Mutating a minibinder against a Neorickettsia BolA family protein

The target is a BolA family protein from Neorickettsia, or possibly one domain of it: MPVEEKEITRLLLDAFPDVDPETDMHLVDTVGDKDHYLLKIRSTSFAGKSAVERHRLVVSALGEILKGRLHSISIETKVKS

Its site spans helices, strands and loops, which a 73-residue minibinder meets with its first and third helices. The starting design is: SRSLEREIIRILEENAEAFRREFEEHYAFPIMGGASDEEIRERLRELDEEDREAFENFLNALKFWKKKLKENQ

In silico complex, binder last:
Amino acid sequence: MPVEEKEITRLLLDAFPDVDPETDMHLVDTVGDKDHYLLKIRSTSFAGKSAVERHRLVVSALGEILKGRLHSISIETKVKS
Amino acid sequence: SRSLEREIIRILEENAEAFRREFEEHYAFPIMGGASDEEIRERLRELDEEDREAFENFLNALKFWKKKLKENQ
């Protein structure tokens, strides 16, 4: 099911309040179907966590939209100083 | 575009390595591109729920992009 970029961004900013949406994240609707996204995100919340743990945090933040609406999101996480 | 596709491939490869390293020591996981859906599902039952959800999203992205890249050849 289609999911708008604004909804994804809102969920991420709620979960990671240090993220500046203009400088700390990049969200792309990869094929124009609002169902397959690419996300690059950096946050202080990722400090001290493995790449898998950081992935888990992002997937948890998206919650229910990944459980029946959004097909998938390719994720790159980085620690923000 | 080609530059976006290359970026997605890079990110998926990095994610695959991260998942392989973290899970390999305790659970032998199928390598990318060879596992059946049933093998993947069986291995996913061995993970706790939060790790399973993260890995499922990665696998869904990987499956889509493998198919998409074949169609664009």

All structures and effects on binding here are computed with a model rather than measured. Mutated positions are always the binder's. Each mutant is built on and compared with the running best, and is set aside unless stated otherwise.

Q: Would N to H at position 15, F to N at 19 and A to R at 61 be worth keeping?

A: No, predicted binding declines sharply. Binder N15 originally hydrogen-bonds to the backbone of target I75, F19 rests against target V52 and H55, and A61 grazes target S72 and S74. The mutant cannot be placed reliably, so the cause is unresolved.

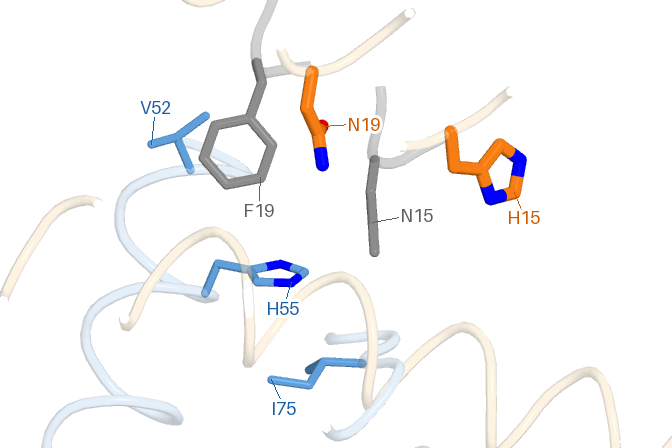
F to N at 19 and N to H at 15, overlaid on the earlier pose, with old side chains gray, new ones orange and target V52, H55 and I75 blue. In every panel, a dashed line is a polar contact in that particular model; the description keeps to bonds found in a majority of the models.

Q: How do E to D at positions 22 and 50 and D to P at 51 affect the bound state?

A: The modelled bound state is greatly destabilised, with no dependable arrangement. Shorter side chains may cost binder E22 its hydrogen bond to target S50, and binder E50 its contact with target R56. Proline may also distort the third helix.

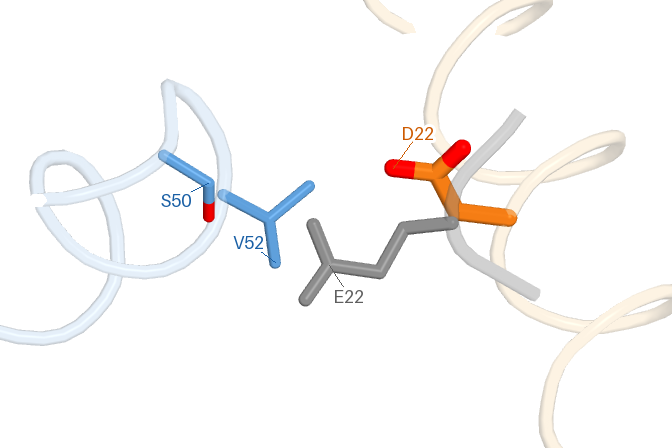
E to D at 22, overlaid on the earlier pose beside target S50 and V52.

Q: With H to K at position 26 and R to K at 45, does the binder become less sticky?

A: No, it is predicted to become stickier, and both mutations enter the running best. Neither original residue touches the target consistently, nor does the new K45, while binder K26 approaches the similarly charged target R56. These contacts do not explain the gain.

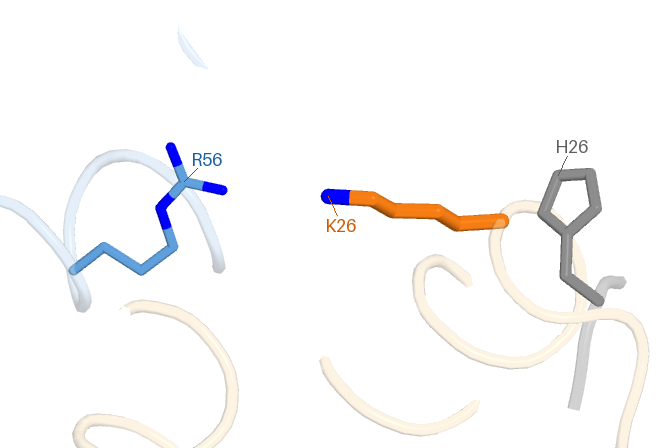
H to K at 26 near target R56, with the old binder overlaid on the new pose.

Q: Does the mutant with I to V at position 11 and E to P at 50 gain or lose affinity?

A: Neither; predicted affinity is roughly conserved. Valine keeps isoleucine's contact with target E76 and adds L38, S74 and I75, while proline gives up a salt bridge to target R56. The effects may cancel, or both may be small.

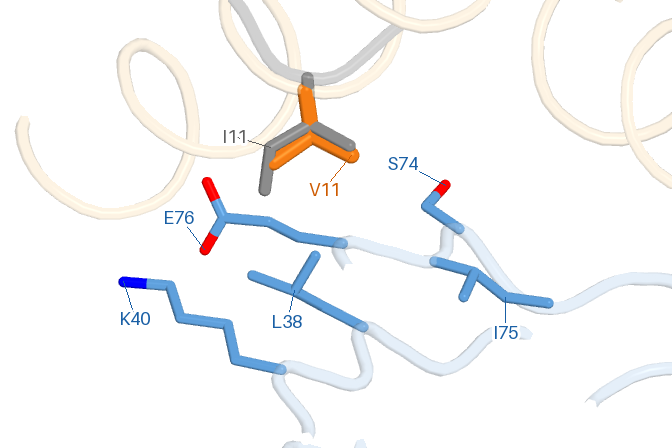
I to V at 11 among target L38, S74, I75 and E76.

Q: What do L to Y at position 4, D to E at 51 and N to Y at 57 do to binding?

A: Predicted binding becomes much weaker. Position 4 shifts from target T30 to V28, and 51 retains its salt bridge to target R56. Binder Y57 still hydrogen-bonds to the target backbone but leaves target V59 and L66. Contacts also vanish elsewhere, suggesting that the bulkier rings displace the binder.

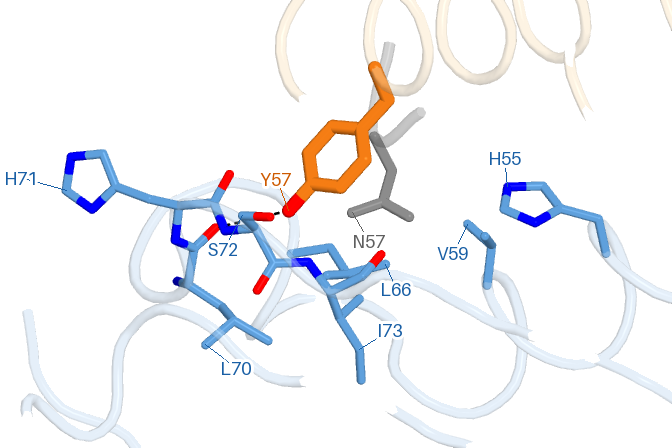
N to Y at 57 with target V59, L66, H71 and I73.

Q: Would L to V at position 4, A to R at 18 and F to V at 19 be worth adopting?

A: No, computed binding declines steeply, and the placement is uncertain. Smaller valines may fall short where binder L4 meets target T30 and binder F19 meets target V52 and H55. Arginine may crowd target A51 and V52, which alanine only brushes.

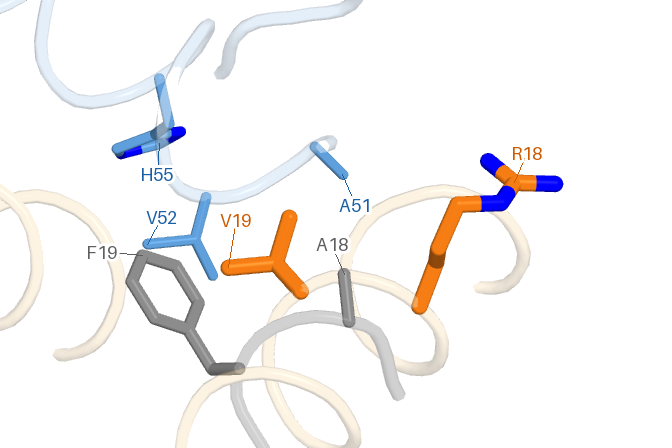
F to V at 19 and A to R at 18 near target A51, V52 and H55.

Q: How does the bound state respond to A to K at position 54, N to Y at 57 and F to L at 58?

A: It is predicted to be strongly destabilised, leaving no clear binding mode. Lysine brings positive charge where alanine lies against target R56, and tyrosine may be too large beside target V59 and L66. The original F58 only skims target H55.

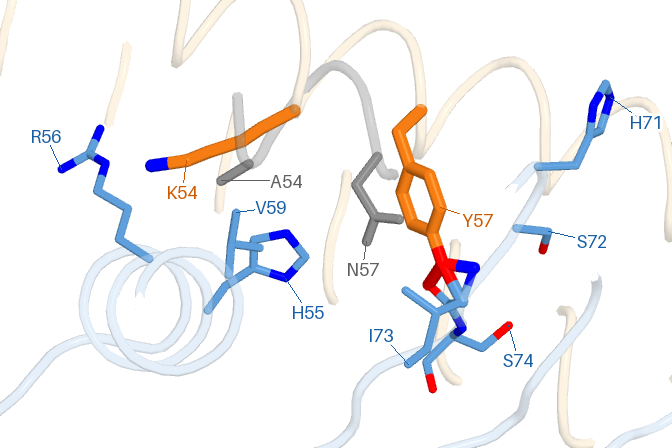
N to Y at 57 and A to K at 54 near target R56, V59 and I73.

Q: Does I to V at both positions 8 and 11 make the binder less sticky?

A: No, it is about equally sticky in the model. Position 8 trades target T30 for L38, and 11 again adds target L38, S74 and I75. These strands seem to accept either branched hydrophobic side chain.

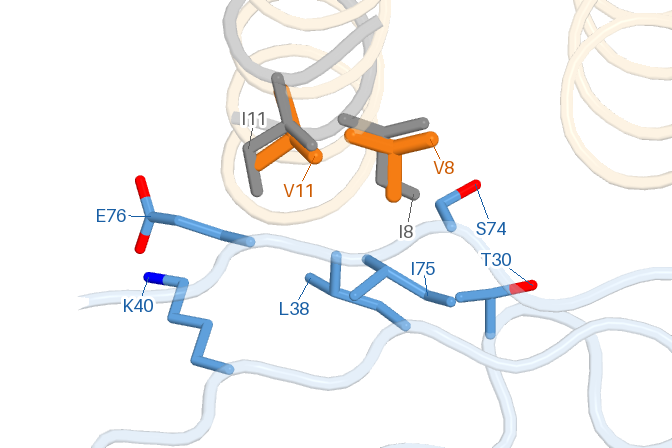
I to V at 8 and 11 against target T30, L38 and E76.

Q: Is affinity gained or lost with N to D at position 15 and D to Q at 51?

A: Much predicted affinity is lost. Position 15 loses its hydrogen bond to the backbone of target I75, and 51 its salt bridge to target R56, though new contacts form elsewhere. Aspartate lacks asparagine's hydrogen-bond donor and glutamine has no charge, so either could be responsible.

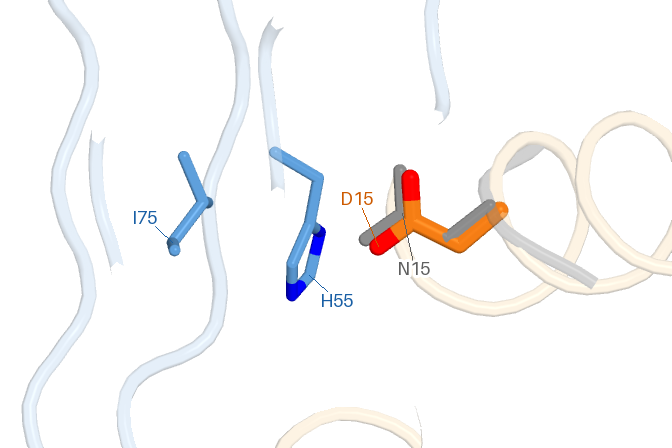
N to D at 15 beside target H55 and I75.

Q: What consequence do E to N at position 22 and A to N at 61 have for binding?

A: Computed binding becomes weaker. Binder N61 turns a faint contact with target S72 into a hydrogen bond, but N22 loses the one to target S50 while staying against V52. Glutamate's reach or charge may matter here.

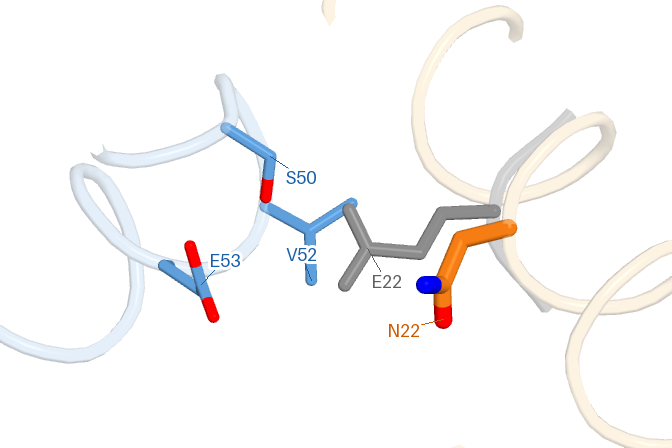
E to N at 22 beside target S50, V52 and E53.

Q: Are L to F at position 12 and F to L at 64 worth keeping?

A: No, predicted binding falls heavily, and no trustworthy complex emerges. Leucine may not cover target V31 and H36 as the ring of binder F64 does. A ring at 12, where leucine just reaches target S74, could also cause crowding.

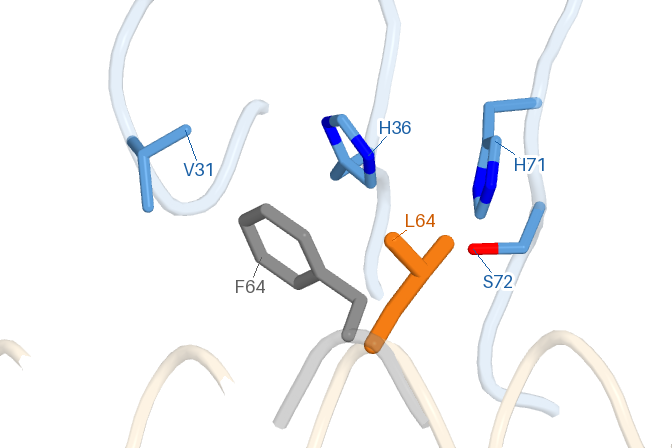
F to L at 64, overlaid on the earlier pose near target V31 and H36.

Q: What is the impact on the bound state of L to S at position 12, E to K at 22 and N to Y at 60?

A: The computed bound state is severely destabilised and its geometry unclear. Lysine reverses the charge that faces target S50, tyrosine adds bulk where asparagine meets target H71, and serine removes hydrophobic surface near target S74. Any could contribute.

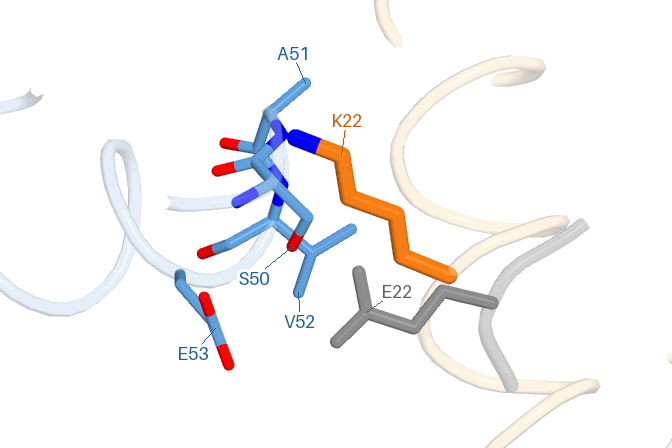
E to K at 22, overlaid on the earlier pose by target S50 through E53.

Q: Is the binder less sticky with I to M at position 11, E to N at 53 and N to T at 57?

A: Yes, it is predicted to be less sticky. Methionine touches more of the target's strands, but 53 loses its salt bridge to target K67. Threonine stays against target V59 while losing L66 and the backbone hydrogen bond to I73. These losses plausibly outweigh the extra packing.

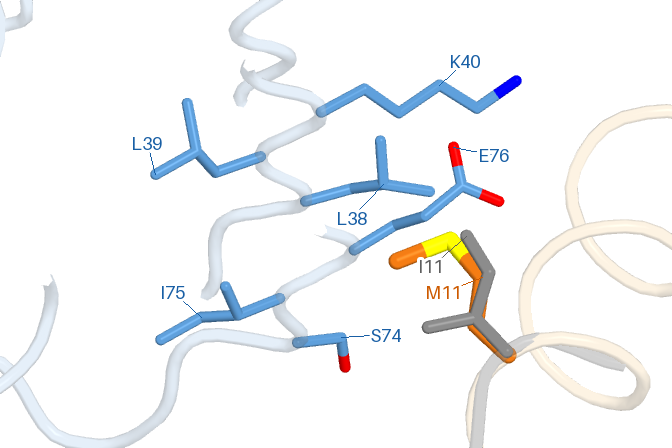
I to M at 11 among target L38, S74, I75 and E76.

Q: Does the binder gain or lose affinity with R to D at position 20, A to G at 28 and K to R at 68?

A: It gains predicted affinity, and all three mutations join the running best. Arginine settles against target V31, which lysine hardly reaches, while positions 20 and 28 still make no lasting contact. Binder E22 also gains a hydrogen bond to the backbone of target A51. No single mutation can be credited.

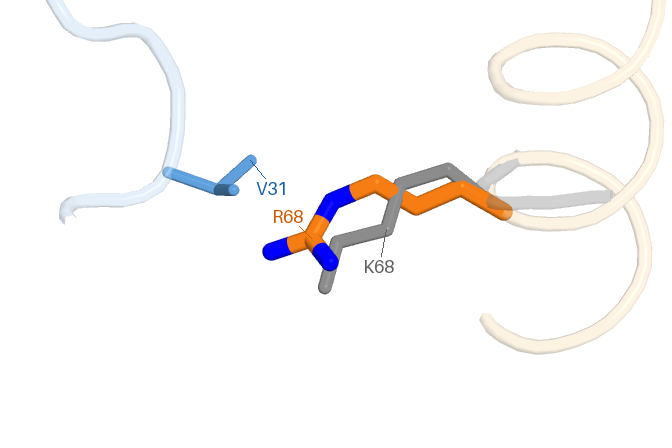
K to R at 68 beside target V31.

Q: What happens to binding with I to V at positions 8 and 11 plus W to N at 65?

A: Predicted binding is essentially unchanged. Both valines touch target L38, while asparagine gives up tryptophan's contacts with target T30 and V31. The large ring appears dispensable in this combination.

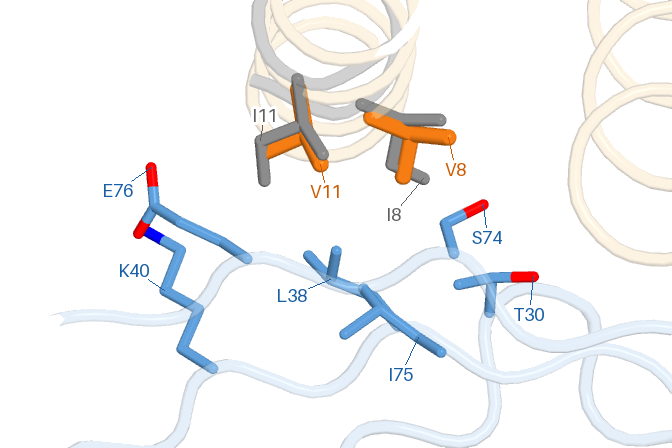
I to V at 8 and 11 near target T30, L38 and E76.

Q: Would L to F at position 4, E to I at 50 and F to P at 64 be worth keeping?

A: No, modelled binding declines greatly. Binder F4 extends from target T30 to V28 and L38, but isoleucine meets target R56 without a salt bridge. Proline loses target V31 and H36, and neighbouring binder W65 also lets go, suggesting a disturbed third helix.

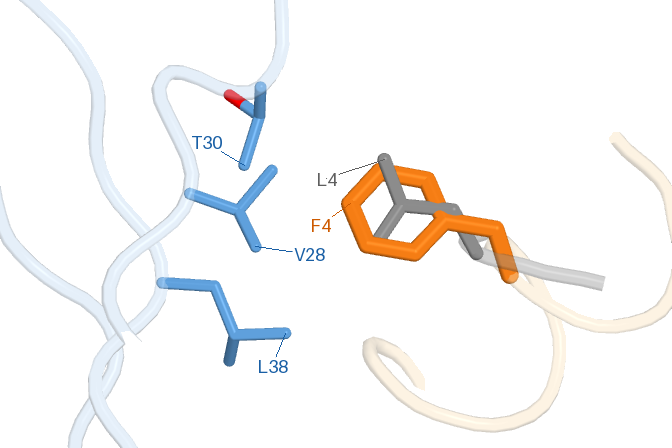
L to F at 4 against target V28, T30 and L38.

Q: How do I to V at position 11, E to P at 50 and L to Y at 62 affect the bound state?

A: Its predicted stability is about the same. Valine adds target L38, and position 62 stays out of the interface. Proline again removes a salt bridge to target R56, so that pairing looks optional.

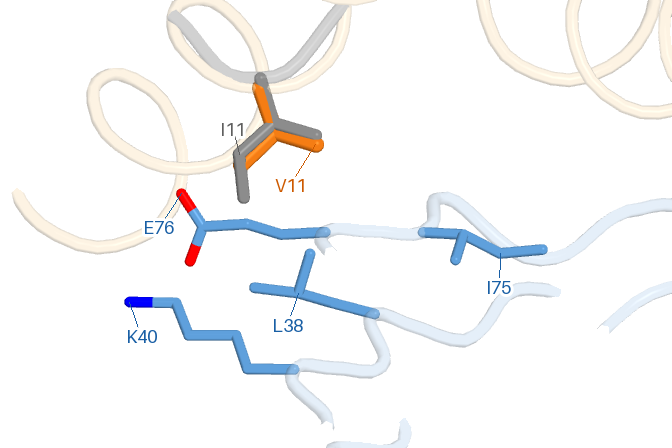
I to V at 11 with target L38, K40, I75 and E76.

Q: Do N to T at position 15, F to L at 19 and E to K at 24 make the binder less sticky?

A: Yes, it is expected to be less sticky. Threonine loses the hydrogen bond to the backbone of target I75, and leucine keeps target V52 but loses H55. Position 24 has no stable contact either way, making the other two the likelier causes.

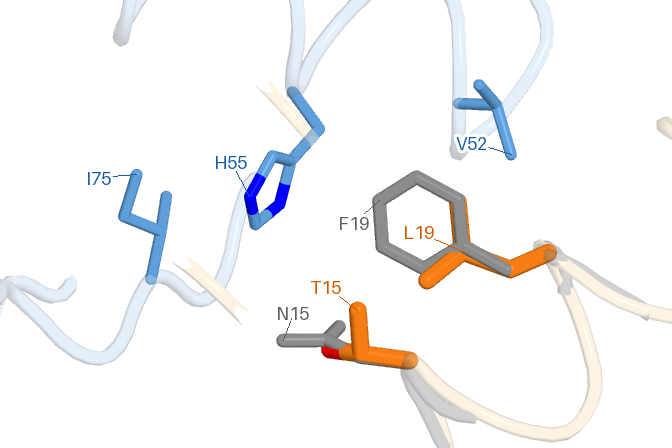
F to L at 19 and N to T at 15 by target V52, H55 and I75.

Q: Does the mutant with E to L at position 22 and F to W at 58 gain or lose affinity?

A: It loses predicted affinity. Leucine still touches target V52 but cannot make glutamate's hydrogen bonds to target S50 and the backbone of A51 and V52, a likely cost. Tryptophan, like phenylalanine, only grazes target H55.

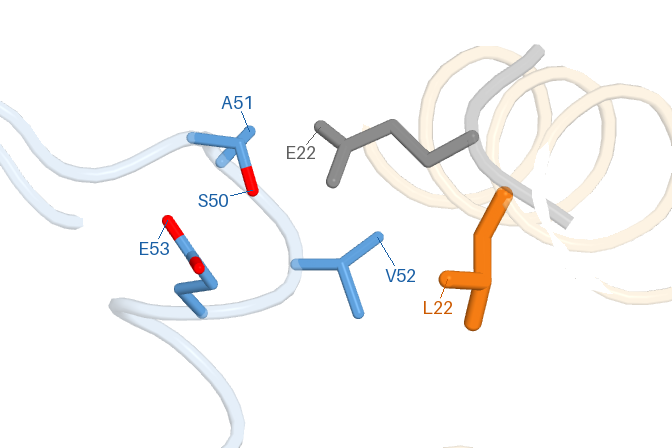
E to L at 22 beside target S50, A51 and V52.

The best design overall carries R to D at position 20, H to K at 26, A to G at 28, R to K at 45 and K to R at 68. It has a confidently modelled interface and is predicted to bind far better than the start: SRSLEREIIRILEENAEAFDREFEEKYGFPIMGGASDEEIRERLKELDEEDREAFENFLNALKFWKKRLKENQ

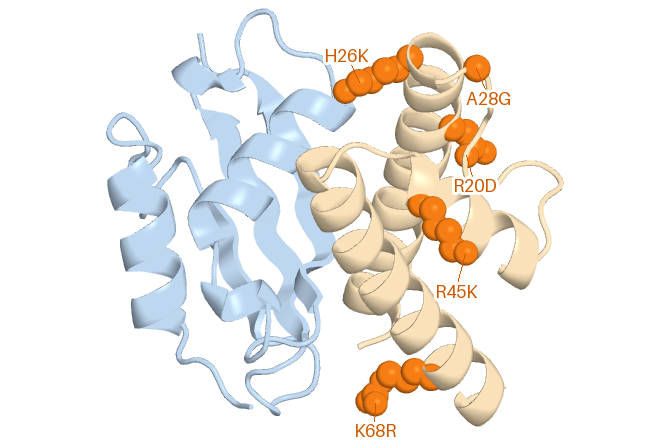
The final complex, with the target pale blue, the binder pale orange and side chains that differ from the start as orange spheres.

The predictions favor a binder that combines well-placed hydrogen bonds with aromatic packing, though no mutation here is tested alone. They favor asparagine at 15 and 57 for the backbone of target I75 and I73, and glutamate at 22 for target S50 through V52. Phenylalanine suits 19, against target V52 and H55, and 64, against target V31 and H36. Acidic residues at 51 and 53 pair with target R56 and K67, and arginine at 68 may help at target V31.

Positions 8 and 11 accept isoleucine or valine, and 50 and 65 appear more forgiving. The predictions argue against removing those hydrogen bonds, shrinking the rings at 19 and 64, or putting tyrosine at 57 or proline at 51 or 64, even where other contacts are gained.